# Tuning a minibinder against a DUF4136 protein

The target is a DUF4136 domain-containing protein from Bacteroidota: MIFKKRARWLISITQFIACGLIAGCGTLGAIGDGIYFSTSKKKLEIAIDSLYSNHPEYKIPAKWNKYNDWSKAGYDFLESRIFYFKSDPEEMYYITFIGDSVALADTSKIAIGIRAVFNEKNITGKWWLAADDLKSKDKERIEKRFDDEIISKLELYTKKKASKKSL

The starting design is an 86-residue minibinder: MKKKMTAREIYEEFRKEVLEFLEEFKKSGKTIEESEEEFDEAYEKLKNDIVKKFKESGLDISMAYLIVGLLVAEVREELEKFLKKQ

At the outset, the binder's third helix lays M63, L66, I67 and L70 on a largely hydrophobic patch formed by target W70, Y75, L78, Y94 and R115. Helix 1 runs alongside, reaching target Y75, F77 and D100.

All structures and outcomes here are computed, and none comes from an experiment. Each trial mutates the best design so far, called the reference.

## Trial 1

M63->N and L66->F, both in helix 3, rank lower than the start. The original side chains share target W70 and Y75, and the variant cannot be placed reliably. Polar asparagine may suit that aromatic surface poorly, though neither mutation is tested alone.

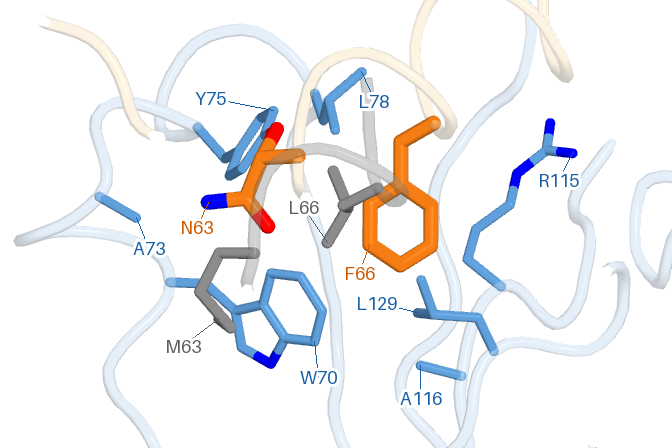
M63->N and L66->F, with old side chains gray, new ones orange, and target residues including W70 and Y75 blue. In every panel, a dashed line is a polar contact in that particular model; only those that persist from model to model count as bonds in the text.

## Trial 2

E33->Q, F39->L and Y43->R in helix 2, with L66->A, leave predicted binding about the same. The binder docks differently: its R43 meets target C19, while A66 touches target L78 and R115 but none of leucine's aromatic partners. The new arrangement may compensate for that loss.

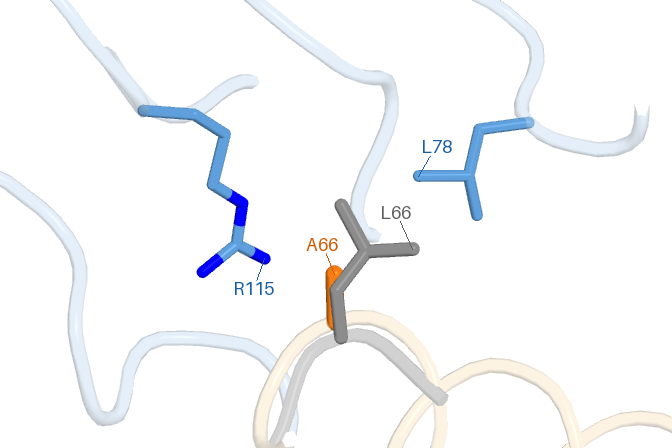
L66->A beside target L78 and R115.

## Trial 3

The combination of F54->V, I67->R, E80->M and L83->A scores below the reference. Of the replaced residues, only I67 has a substantial contact, with target Y75. Putting a charge there is a plausible cost, but no dependable complex emerges to check this.

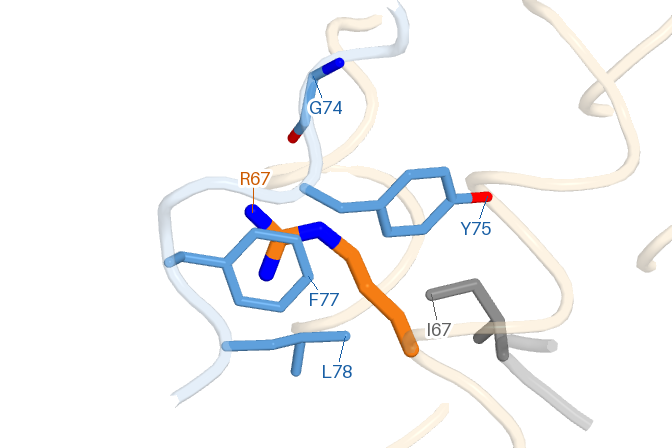
I67->R near target Y75, F77 and L78.

## Trial 4

With R15->H and V72->A, the ranking hardly moves. Histidine in helix 1 still touches target D100 without arginine's salt bridge, suggesting that the charge pair is dispensable here. Neither side chain at binder position 72 holds a lasting contact.

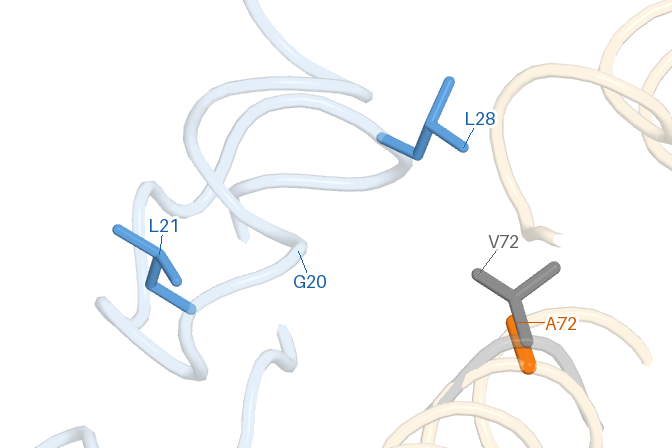
V72->A with target G20, L21 and L28.

## Trial 5

K81->R and K84->L, at the end of helix 3, score about level with the reference. The arginine reaches target A103 and the leucine rests on target L167. However, the binder shifts and its M63 loses a backbone hydrogen bond to target Y75, so gains and losses may cancel.

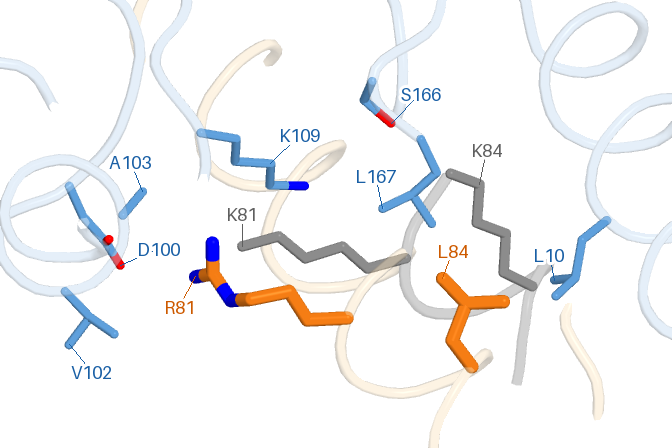
K81->R and K84->L near target A103, K109 and L167.

## Trial 6

L70->K and E77->K make predicted binding weaker. One puts a charge where leucine lay against target L78 and positively charged R115; the other replaces a glutamate that hydrogen-bonds to target Y36. Either could hurt, and the variant's placement is uncertain.

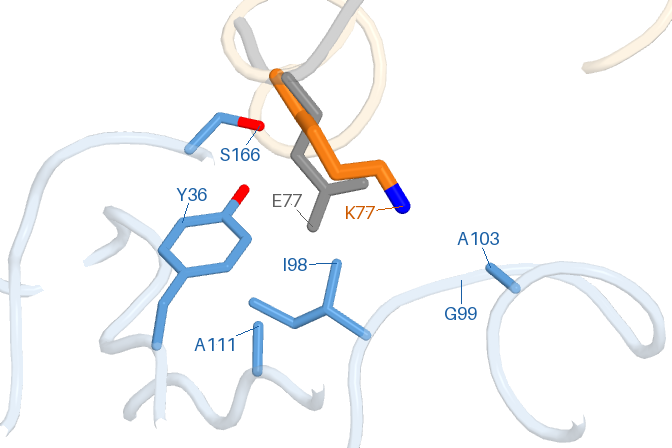
E77->K near target Y36, I98 and G99.

## Trial 7

Y11->E in helix 1 and D40->L in helix 2 rank lower. The model finds no convincing bound arrangement. Binder D40 had no regular partner, whereas Y11 lay against target F77, so trading that ring for a carboxylate is the likelier cause.

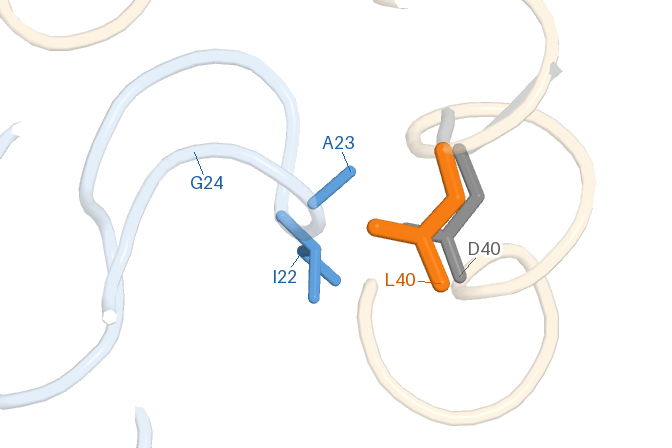
D40->L with target I22, A23 and G24.

## Trial 8

Pairing L66->F with A73->L gives roughly a tie. Phenylalanine keeps leucine's partners and adds target L78 and L129, while binder position 73 still only grazes the surface. The binder shifts and loses the backbone hydrogen bond from its M63, perhaps offsetting the wider packing.

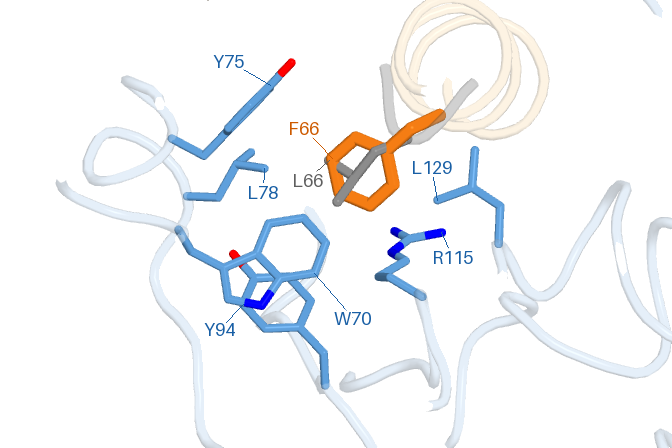
L66->F among target W70, Y75, L78, Y94 and L129.

## Trial 9

After E33->W and K84->N, predicted binding is essentially unchanged. The tryptophan in helix 2 finds no consistent partner, and asparagine gives up only a faint touch on target S166 and L167. The starting design remains the reference.

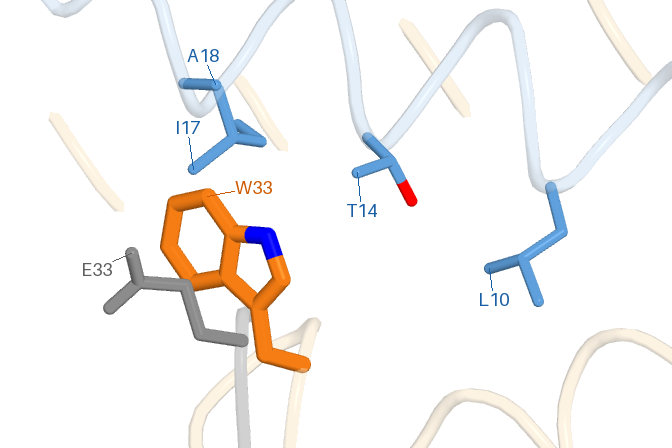
E33->W with target L10, T14 and I17.

## Trial 10

A7->P with L66->F ranks higher, and both mutations carry forward. Proline, early in helix 1, adds target G74 to alanine's contact with Y75. Phenylalanine again spreads across the aromatic patch, although binder M63 loses its hydrogen bond to target Y75 and binder I67 its packing there. Since F66 brought no gain in trials 1 and 8, proline or the pairing probably matters.

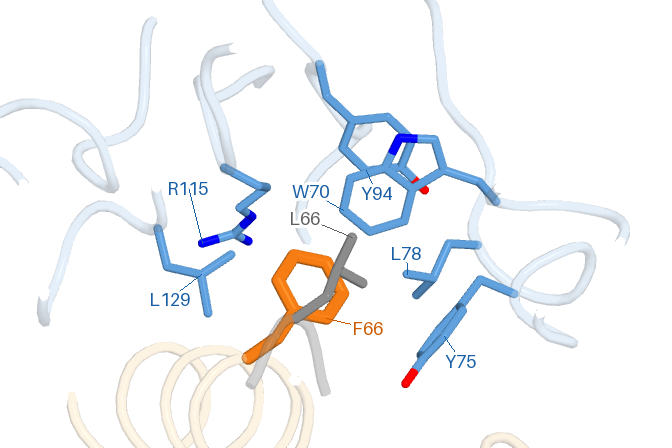
L66->F amid target W70, Y94, R115 and L129.

## Trial 11

E36->W, D40->N, F66->V and L79->F together score below the new reference. Valine keeps only target R115 from phenylalanine's partners, and binder L70 comes away from target L78 and R115. The new tryptophan and phenylalanine reach target A18 and L21 respectively, apparently too little to make up for the uncovered patch.

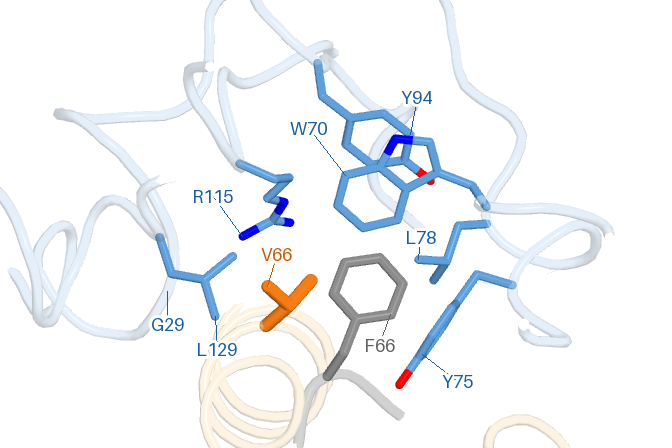
F66->V with target W70, Y75, Y94 and R115.

## Trial 12

With A73->S and L83->Y in helix 3, predicted binding is stronger, and this becomes the reference. Both turn marginal contacts into definite ones: serine hydrogen-bonds to target R115, and tyrosine leans on target L21. A small hydroxyl plausibly suits the arginine better than alanine or leucine, though the pair shares the credit.

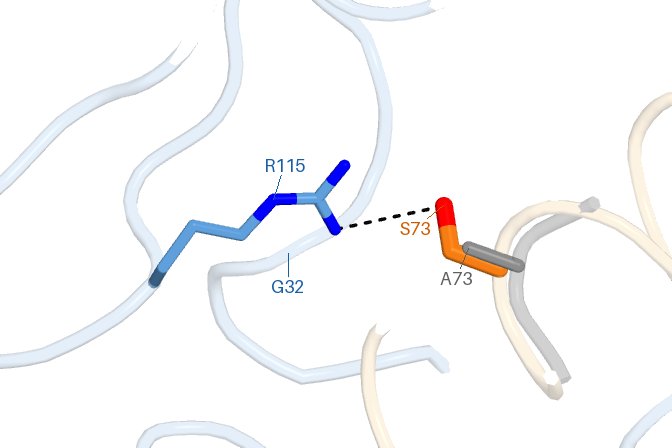
A73->S beside target G32 and R115.

## Trial 13

R15->P, Y43->L, F66->I and E77->Q rank far lower. The binder sits in another orientation, with its Q77 hydrogen-bonding to target D100 and the R15 salt bridge gone. Isoleucine misses target W70, Y75 and Y94, and a proline in the middle of helix 1 may also distort the fold.

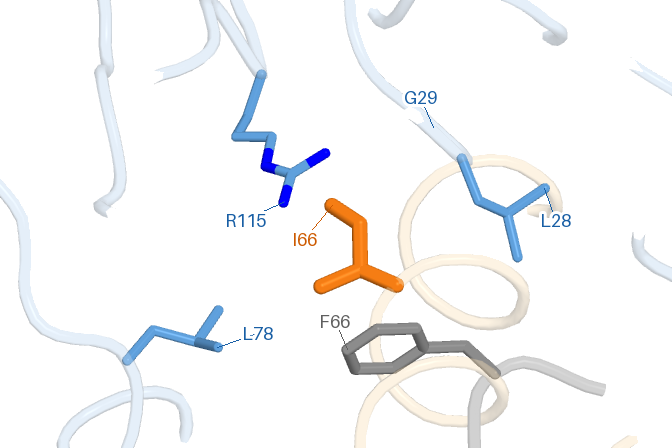
F66->I near target L78 and R115.

## Trial 14

E36->D and E74->F score above the reference and are kept. In helix 2, glutamate rested against target T14, while the shorter aspartate hydrogen-bonds to target S12 and T14, including the latter's backbone. Binder position 74 has no stable contact before or after, so any contribution from it is unexplained.

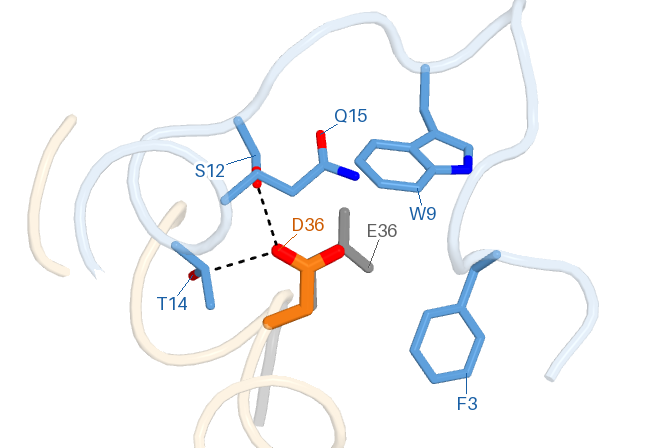
E36->D beside target S12, T14 and Q15.

## Trial 15

L70->W and V75->D make predicted binding far weaker. Tryptophan trades target F77 for T96, and aspartate abandons valine's hydrophobic contact with target I17. The binder shifts, and its D36 loses hydrogen bonds to target S12 and T14. Excess bulk, misplaced charge or both could be responsible.

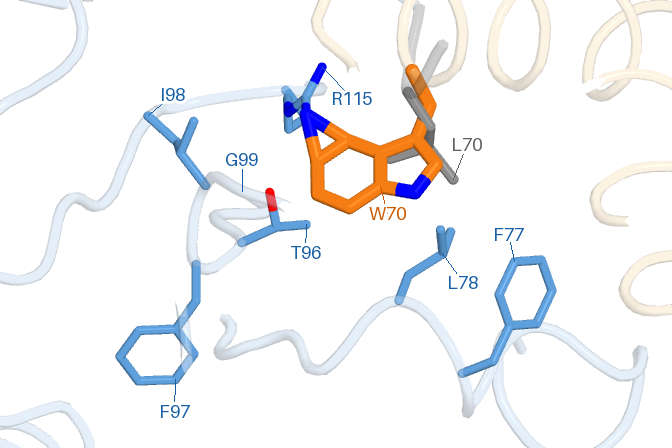
L70->W among target F77, L78, T96 and R115.

## Trial 16

Y11->F, L70->V, F74->A and K81->R rank higher, and all join the reference. Phenylalanine retains tyrosine's contact with target F77, valine only brushes the surface leucine covered, and alanine settles against target G99. Where lysine had no partner, arginine forms a salt bridge with target D106 and hydrogen-bonds to the backbone of target A103 and K109, despite the latter's positive charge.

The binder also shifts, pairing its R8 with target D76 while losing hydrogen bonds from D36. R81 was part of a tie in trial 5, so its new reach may depend on the smaller residues along helix 3.

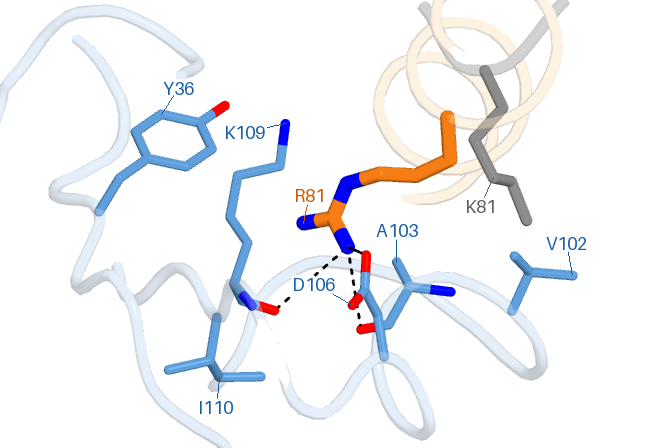
K81->R with target A103, D106 and K109.

## Trial 17

Y43->M and V70->Y score far below the reference. Methionine drops the helix 2 contact with target F16. The new tyrosine reaches target L78, but the binder moves: its E77 leaves target I98 and G99, and its E78 loses a hydrogen bond to the target D100 backbone. As in trial 15, a large ring at binder position 70 may push helix 3 out of place.

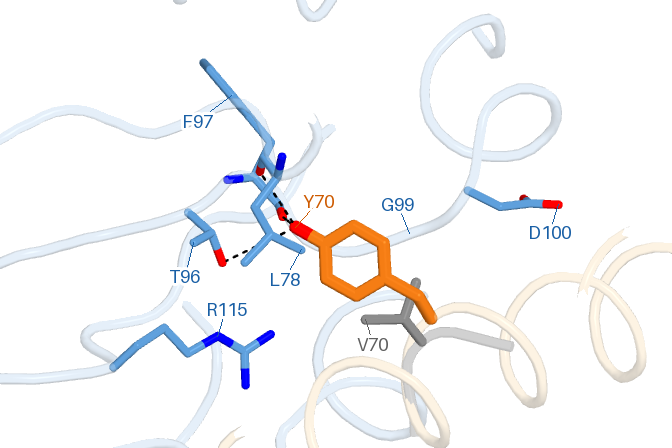
V70->Y near target L78, T96 and R115.

## The best design and what the target wants

The design from trial 16 is the best overall, ranking far higher than the start with a confidently predicted interface: MKKKMTPREIFEEFRKEVLEFLEEFKKSGKTIEESDEEFDEAYEKLKNDIVKKFKESGLDISMAYFIVGVLVSAVREELERFYKKQ

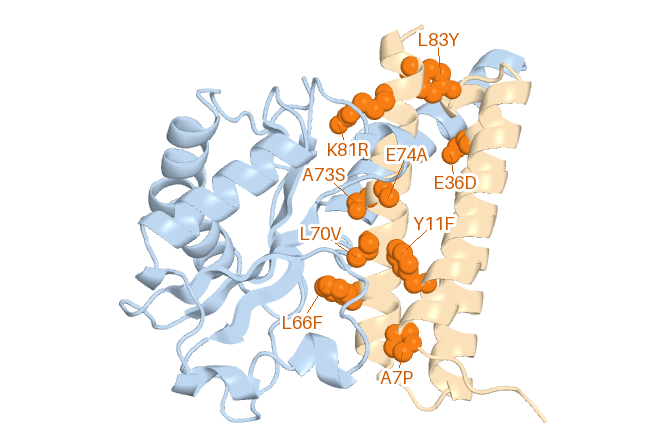
The final complex, with the target pale blue, the binder pale orange and side chains that differ from the start as orange spheres.

Every trial combines mutations, so preferences at single positions are inferences. The predictions favor a hydrophobic anchor on helix 3, with binder M63, F66 and I67 covering the patch around target W70, Y75, L78, Y94 and L129. On helix 1, they favor proline at 7 and an aromatic ring at 11 against target F77, flanked by arginines at 8 and 15 facing target D76 and D100.

Further along helix 3, the favored side chains are modest in size: valine or leucine at 70, serine at 73 for target R115, and alanine at 74 against target G99. Polar contacts follow, from binder E77 to target Y36, and from binder E78 and R81 to the target stretch between D100 and K109.

The predictions argue against large rings or lysine at binder position 70, against replacing F66 with valine or isoleucine, and against proline at 15. They also disfavor variants that put polar or charged side chains at binder positions 11, 63, 67 and 75.